The target is a bacterial protein containing a von Willebrand factor A (VWA) domain, and the sequence studied may cover only that domain.

Target sequence: MAGQGMGEYCVDIVMCIDATGSMAPIIDEVKKNAISFYEKFIESMEENDKEVETLRIKVIAFRDYGCDSEPMIESQFFTLPEGNDEFRAFVNGIEAKGGGDTPENALEAIALALKSDWTTGGAKRRHVILVFSDAPALPLGARASSSSYPSGMPADIAQLGAWWEATDQTLGSNYQAKAGRLVAFVPNAEPWTELQAWNRYWPAFSPAGTGLPDVDIQSAIDLVVGSF

The binding site combines strands, helices and adjoining loops, offering both exposed backbone and hydrophobic side chains. The binder is a nanobody of 121 residues.

Starting sequence: QVQLVESGGGMVQPGGSLRLSCAASGFSLSFYIMSWVRRAPGKGPEWVSVINPAGTSKSYADSVEGRFTISRDNAKNTLYLQMNSLKPEDTALYYCARIQWTAGFSLKYYWGQGTQVTVSS

In silico complex, binder last:
Amino acid sequence: MAGQGMGEYCVDIVMCIDATGSMAPIIDEVKKNAISFYEKFIESMEENDKEVETLRIKVIAFRDYGCDSEPMIESQFFTLPEGNDEFRAFVNGIEAKGGGDTPENALEAIALALKSDWTTGGAKRRHVILVFSDAPALPLGARASSSSYPSGMPADIAQLGAWWEATDQTLGSNYQAKAGRLVAFVPNAEPWTELQAWNRYWPAFSPAGTGLPDVDIQSAIDLVVGSF
Amino acid sequence: QVQLVESGGGMVQPGGSLRLSCAASGFSLSFYIMSWVRRAPGKGPEWVSVINPAGTSKSYADSVEGRFTISRDNAKNTLYLQMNSLKPEDTALYYCARIQWTAGFSLKYYWGQGTQVTVSS
Repeated sequence: MAGQGMGEYCVDIVMCIDATGSMAPIIDEVKKNAISFYEKFIESMEENDKEVETLRIKVIAFRDYGCDSEPMIESQFFTLPEGNDEFRAFVNGIEAKGGGDTPENALEAIALALKSDWTTGGAKRRHVILVFSDAPALPLGARASSSSYPSGMPADIAQLGAWWEATDQTLGSNYQAKAGRLVAFVPNAEPWTELQAWNRYWPAFSPAGTGLPDVDIQSAIDLVVGSF
Repeated sequence: QVQLVESGGGMVQPGGSLRLSCAASGFSLSFYIMSWVRRAPGKGPEWVSVINPAGTSKSYADSVEGRFTISRDNAKNTLYLQMNSLKPEDTALYYCARIQWTAGFSLKYYWGQGTQVTVSS
């Protein structure tokens, strides 16, 4: 513990990645940078005079519960840098396939992220949900008849918003609204535009008429840190 | 053409207040995360504040938190920085910045020309 009088951050990031075929460049970018992610994150925090006590990362790769054999793939938290190899191995297992511009179950991925085993330690906490998608999202529950659809999902976006503000106890996790940051690299489309009513939401909307933003991982890290 | 034009700087005594404005043209402010950045004499750029597109979330550097307020009026395509309780160390050239998409869609800031703030007795 080197910090003096500055406070140290305990940071958890749940990275929610749309795993359709058009998202391959973003998935490849995460793969390329998995080993160096910790150092890049530390560098960005230091440039902002912030110190890191712990950094954990979790990955949720999402598609469509109604159409895909593996519609939602979720890791545990990896503590970095010790878990660098496990993080990379998980991301290497994500196959970018399926219809690129069809809506996916991104809102369920956010709900699952909120249910994560978030850190409660440290002087300063950040519970970050980082989203990458190039498509609109399906309404919550649109795939509820699928046999793979998980129990305990919020009924609608209003209930998901109450989970986000930690005002609905059905969430049942140790998520803390003050620590919450929703950082999203997404199109200017529903529901991503509707979420602008939420506090601590940081959308980086892709340009109109482009199908796939090609976001480098350093830029994503810098936006996450800038939201702190 | 995309333009960001800062105004509202000037000379003020310690403890004073100023309100900076940034007029955007050539694009809709409402789709972009916006930021204020400053450069003091002999120093590199220092991030001051950032605001989400809807204006519902804001973040500040520790050195200005509690004294500065970022805001936006998307209908007027304008970004603001209210600066209260100014200190000599706030003396800098202040820039309005937008996240800029480039080839490969890297997140970078597009900068205005800046407005000078001088805090001196």

Numbering runs sequentially along each chain and follows no antibody scheme. All structures and changes in binding are predictions, not measurements.

Initially, the binder's CDR2 hydrogen-bonds to the target backbone at Trp198, Arg200 and Tyr201 and, with CDR1, gathers around target Trp202. CDR3 reaches target Ala204 to Ser206, Pro213, Val215 and Ser219. Each candidate makes one or more swaps in the reference, the best binder so far, and is compared with it.

## Candidate 1: positions 31 and 53

When Phe31Met+Pro53Val is modeled, the stability of the complex is essentially unaffected. In CDR1, methionine meets target Asn188 as phenylalanine does. In CDR2, valine keeps proline's contact with target Pro203 and adds Gln196 and Phe205. These nonpolar replacements seem tolerated together, but bring no advantage and are not kept.

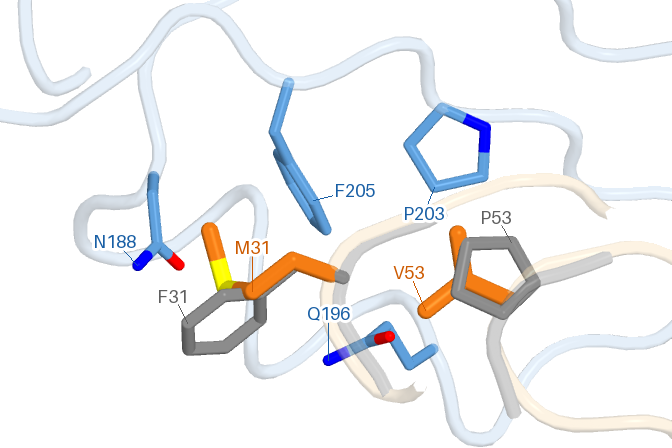
Phe31Met+Pro53Val beside target Asn188, Gln196, Pro203 and Phe205, with old side chains gray, new ones orange and target residues blue. The close-ups each come from a single predicted structure, whose polar contacts are dashed; the text follows the consensus of the predictions, so the two can differ.

## Candidate 2: positions 99, 101 and 108

According to the prediction, Ile99Leu+Trp101Val+Lys108Glu makes the binder better at holding the target. Valine stays against target Ala204 to Ser206 but gives up tryptophan's hydrogen bond to the Phe205 backbone and its reach to Pro213 and Val215. Binder Leu99 newly grazes target Leu223, while position 108 makes no lasting contact either way.

Binder Phe105 now settles against target Met23, Phe185 and Leu212, so removing the bulky indole may let CDR3 fit this hydrophobic surface differently. No single swap can be credited, and all three enter the reference.

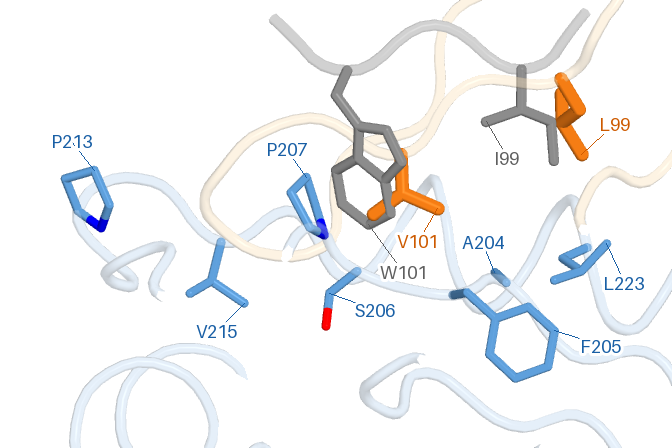
Trp101Val+Ile99Leu with target Ala204 to Pro207, Pro213, Val215 and Leu223.

## Candidate 3: positions 51 and 105

The Ile51Leu+Phe105Tyr variant shows far poorer predicted binding. Either residue at 51 only brushes target Trp202. Tyrosine retains target Phe185 but exchanges Met23, Phe132 and Leu212 for Ser206, Pro213 and Val215, perhaps because its hydroxyl is costly to bury. Although binder Gly104 gains a backbone hydrogen bond to target Val215, binder Thr56 loses its bond to target Trp198, and binder Glu46 approaches the like-charged target Asp49.

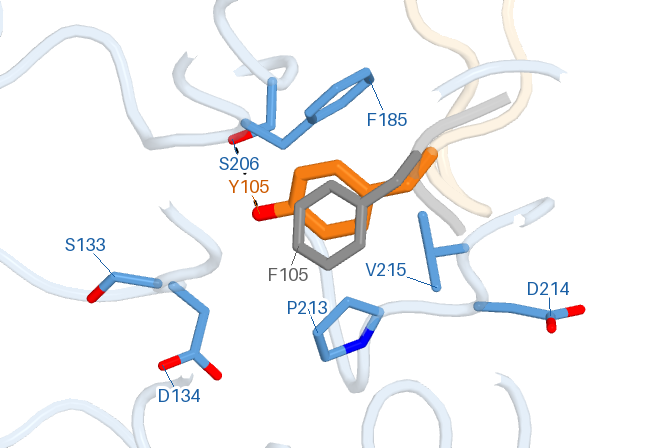
Phe105Tyr with target Phe185, Ser206 and Pro213 to Val215.

## Candidate 4: position 30

Were the binder to take on Ser30Arg, the expected result would be an improvement in binding. Serine and arginine alike only skim target Gln196 from CDR1, so the contacts do not explain the gain. Arg30 joins the reference.

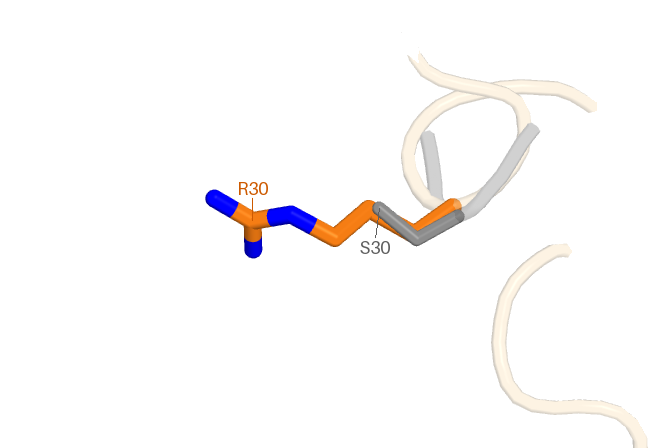
Ser30Arg, with no target residue near enough to draw.

## Candidate 5: positions 31, 53 and 101

Introducing Phe31Asn+Pro53Gln+Val101Leu sharply decreases the binder's predicted affinity. Asparagine abandons phenylalanine's contacts with target Asn188 and Phe205, and binder Ile33 parts from target Leu223. Glutamine adds a hydrogen bond to the target Pro203 backbone, and leucine reaches target Phe185. Lost nonpolar contact may outweigh these additions, but this candidate cannot separate the swaps.

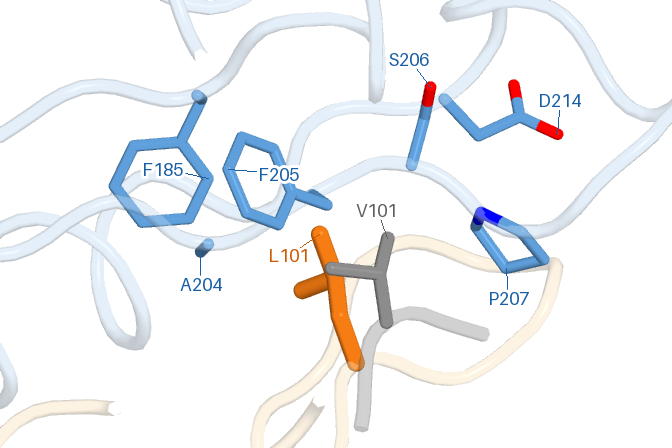
Val101Leu with target Phe185, Ala204 to Pro207 and Asp214.

## Candidate 6: position 53

When Pro53Gln is modeled alone, the complex is strongly destabilized. Glutamine retains contact with target Pro203 and hydrogen-bonds to its backbone, but binder Phe31 loses target Phe205. A longer, polar side chain may disturb the neighboring fit by more than a hydrogen bond repays.

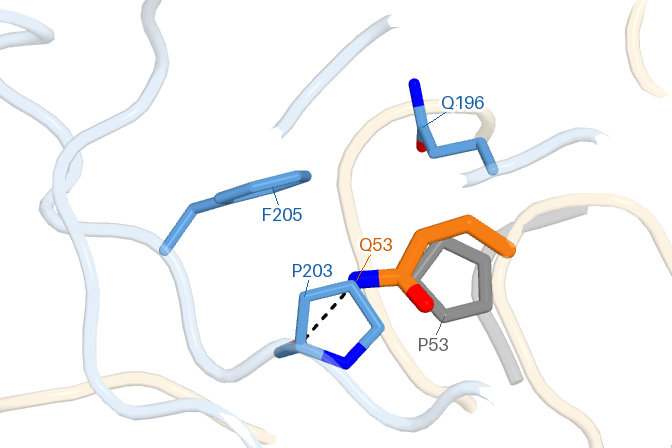
Pro53Gln with target Gln196, Pro203 and Phe205.

## Candidate 7: position 104

According to the prediction, Gly104Ser makes the binder worse at holding the target. This CDR3 glycine lightly touches target Asp214 and Asp216, whereas serine has no persistent contact. So little contact is at stake that the loop may instead depend on glycine's backbone freedom.

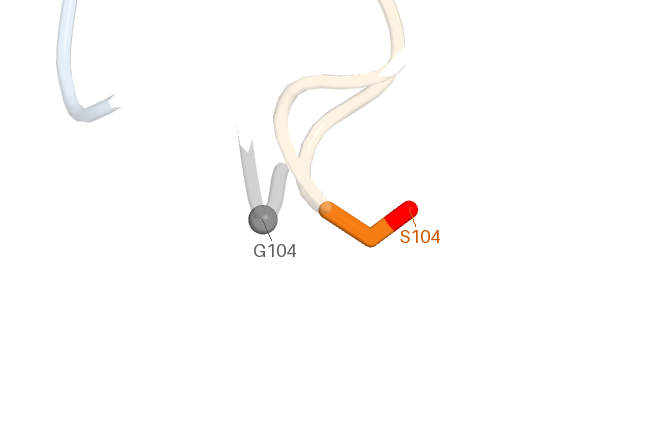
Gly104Ser, with no target residue within drawing distance.

## Candidate 8: position 101

The Val101Leu variant shows poorer computed binding. Valine rests against target Ala204 and Pro207; leucine keeps Ala204 and trades Pro207 for Phe185, Phe205 and Ser206. Binder Phe105 also gains target Ser206. The broader contact does not explain the loss, though crowding within this version of CDR3 is possible.

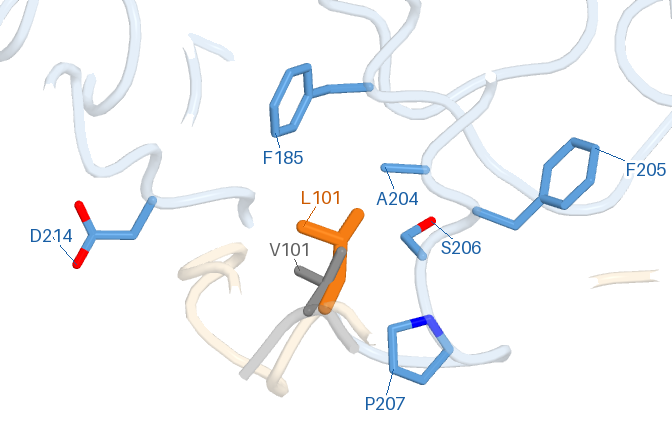
Val101Leu beside target Phe185 and Ala204 to Pro207.

## Candidate 9: positions 31, 53 and 104

Were the binder to take on Phe31Gly+Pro53Asn+Gly104Ser, the predicted result would be a large loss of binding. Without its ring, position 31 leaves target Asn188 and scarcely reaches Phe205. Asparagine preserves proline's contact with target Pro203, while serine grazes target Asp214 but no longer Asp216. Gly104Ser is already unfavorable alone, and lost aromatic contact plausibly adds to the cost.

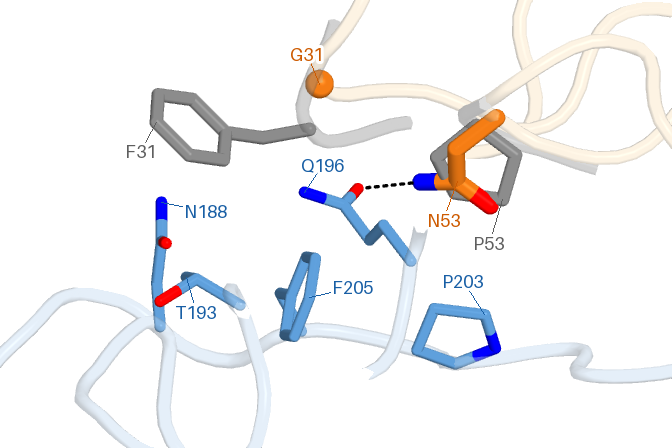
Phe31Gly+Pro53Asn with target Asn188, Gln196, Pro203 and Phe205.

## Candidate 10: positions 53 and 106

Introducing Pro53Gln+Ser106Arg decreases the binder's computed affinity. Like serine, the CDR3 arginine hydrogen-bonds to the target Asp214 backbone, and it adds salt bridges to Asp214 and Asp216. Binder Asp62 also pairs with target Lys50. Glutamine again bonds to target Pro203, but binder Phe31 loses target Asn188 and Phe205, and binder Ala54 loses target Gln196. The decline is smaller than with Pro53Gln alone, suggesting that arginine partly compensates at this acidic loop.

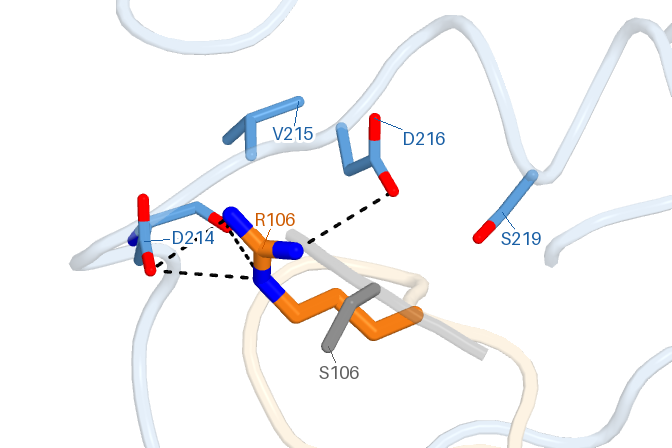
Ser106Arg with target Asp214, Val215, Asp216 and Ser219.

## Candidate 11: position 33

When Ile33Met is modeled, the complex is greatly destabilized. Methionine keeps this CDR1 position's contacts with target Trp202 and Leu223 and extends to Pro203 and Ala204. Binder Ser59 and Asp62 gain target Ser227 and Lys50, respectively, but binder Phe31 loses target Phe205. The compact, branched isoleucine may fit here better than a longer, flexible chain.

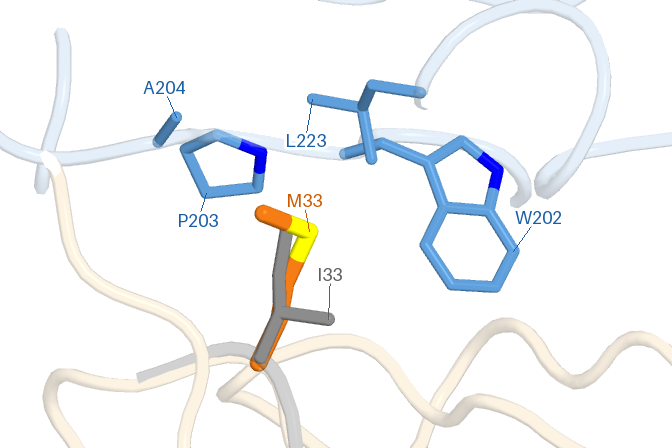
Ile33Met with target Trp202, Pro203, Ala204 and Leu223.

## Candidate 12: positions 52, 102 and 105

According to the prediction, Asn52Leu+Thr102Tyr+Phe105Glu makes the binder far worse at holding the target. The variant cannot be placed reliably, so only the old contacts offer clues. Leucine cannot reproduce asparagine's hydrogen bond to the target Tyr201 backbone. Binder Phe105 lies against target Asp214 in the current reference, where glutamate could be repelled. Binder Thr102 has no stable contact to lose.

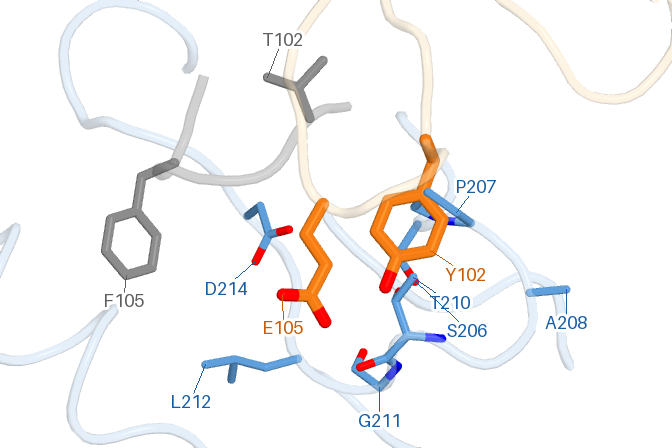
Thr102Tyr+Phe105Glu laid onto the reference pose, with target Ser206 to Ala208, Leu212 and Asp214.

## Candidate 13: position 52

The Asn52Glu variant shows much poorer predicted binding. Glutamate still touches target Trp202 but loses the hydrogen bond to Tyr201. Binder Thr56 and Phe31 also lose target Trp198 and Asn188, respectively, although binder Val101 gains target Phe185. Asparagine's amide can donate a hydrogen bond whereas a carboxylate cannot, and that bond probably helps anchor CDR2.

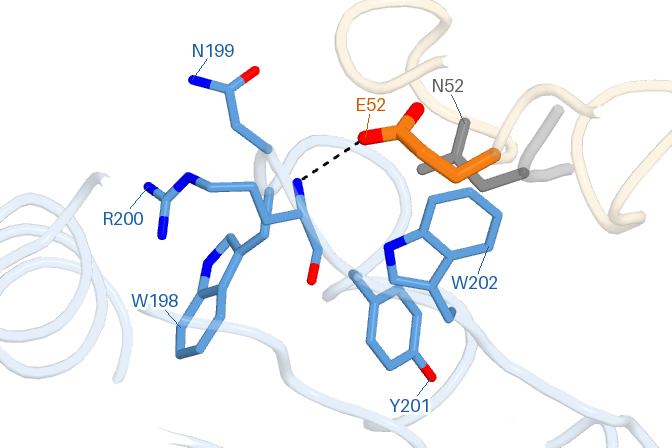
Asn52Glu with target Trp198 to Trp202.

## Candidate 14: positions 101 and 105

Were the binder to take on Val101Leu+Phe105Gly, the expected result would be an improvement in binding. Position 101 moves from target Ala204 and Pro207 to the hydrophobic Phe185, Pro213 and Val215. Position 105 exchanges its contact with target Asp214 for a backbone-to-backbone hydrogen bond with Asp216. Binder Ser106 also bonds to target Asp216, while binder Ser59 loses its bond to target Gly226.

Because Val101Leu alone is unfavorable, glycine appears either to drive the gain itself or to free leucine to sit better. Both swaps enter the reference.

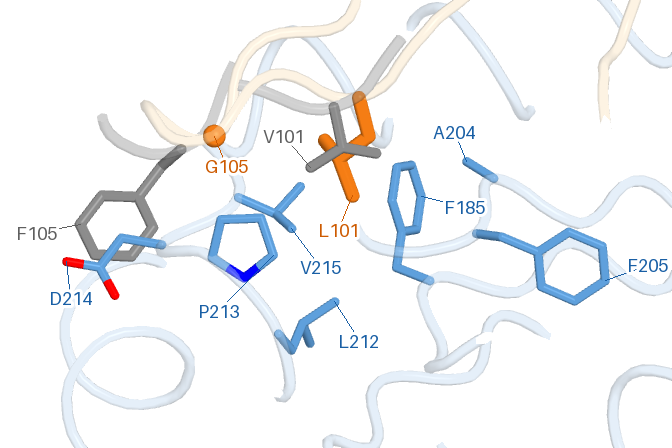
Val101Leu+Phe105Gly with target Phe185, Ala204, Phe205 and Leu212 to Val215.

## Candidate 15: positions 52, 57 and 59

Introducing Asn52Thr+Ser57Ile+Ser59Asn greatly decreases predicted affinity, and no trustworthy arrangement of the complex emerges. In the reference, binder Asn52 and Ser57 touch target Trp202 and bond to the backbone of Tyr201 and Arg200, respectively. Binder Ser59 only brushes target Gly226 and Phe228. Disruption of the CDR2 hydrogen bonds is therefore a plausible cause.

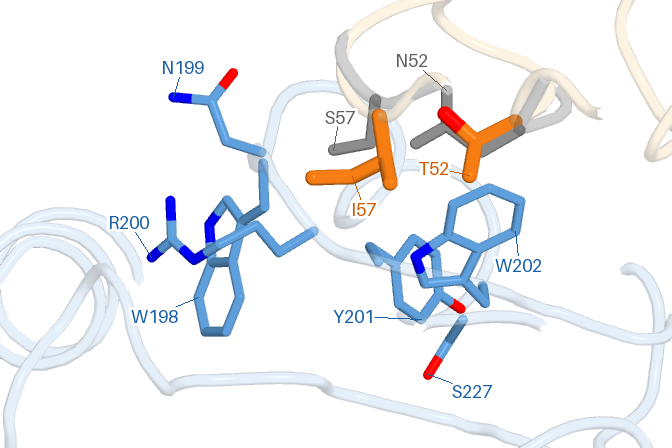
Asn52Thr+Ser57Ile laid onto the reference pose, with target Trp198 to Trp202 and Ser227.

## Candidate 16: positions 56 and 102

When Thr56His+Thr102Phe is modeled, the complex is strongly destabilized. Histidine replaces threonine's hydrogen bond to target Trp198 and contact with Asn199 with bonds to the backbone of Gln196 and Ala197. Position 102 remains marginal, grazing target Pro213 but no longer Pro207, and binder Ser106 loses its bond to target Asp216. Either larger side chain might displace its loop.

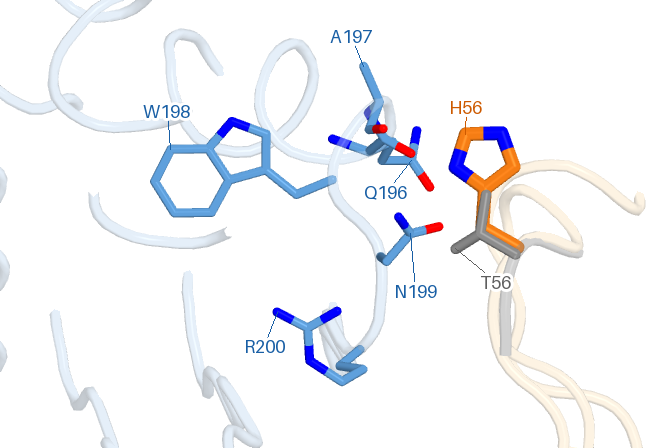
Thr56His with target Gln196 to Arg200.

## What the target asks of a binder

The best design is candidate 14, carrying Ser30Arg+Ile99Leu+Trp101Leu+Phe105Gly+Lys108Glu. Its interface is confidently modeled, and its predicted binding is far better than that of the starting design.

Final sequence: QVQLVESGGGMVQPGGSLRLSCAASGFSLRFYIMSWVRRAPGKGPEWVSVINPAGTSKSYADSVEGRFTISRDNAKNTLYLQMNSLKPEDTALYYCARLQLTAGGSLEYYWGQGTQVTVSS

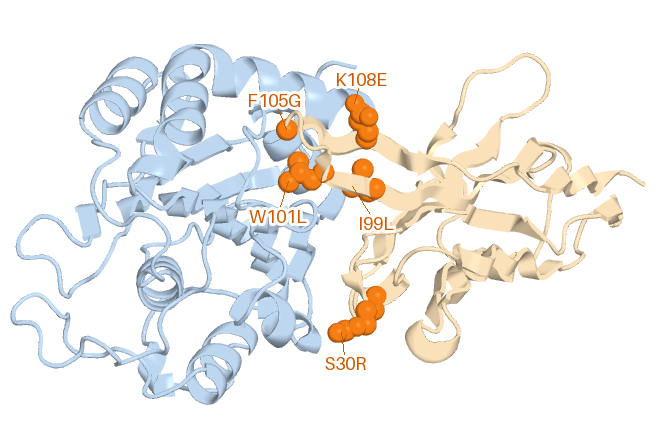
The final complex, with the target pale blue, the binder pale orange and side chains that differ from the start as orange spheres.

The predictions favor small polar side chains in CDR2, where Asn52, Thr56 and Ser57 hydrogen-bond to the target backbone between Trp198 and Tyr201. Beside them, they favor compact nonpolar binder residues, Ile33, Val50 and Pro53, around target Trp202 and Pro203, and a large hydrophobic residue at 31 against target Asn188 and Phe205. Arginine is preferred to serine at 30, for reasons the contacts leave open.

In CDR3, the favored arrangement pairs Leu101, against target Phe185, Pro213 and Val215, with glycines at 104 and 105. Binder Gly105 and Ser106 bond to target Asp216, while binder Leu107 covers target Phe185, Ser219 and Leu223.

The predictions discourage glutamate at 52, glutamine at 53, methionine at 33, serine at 104, and leucine in place of valine at 101 while Phe105 remains. Several of these swaps add contacts and still fare worse, so a new contact is best judged together with what its neighbors lose.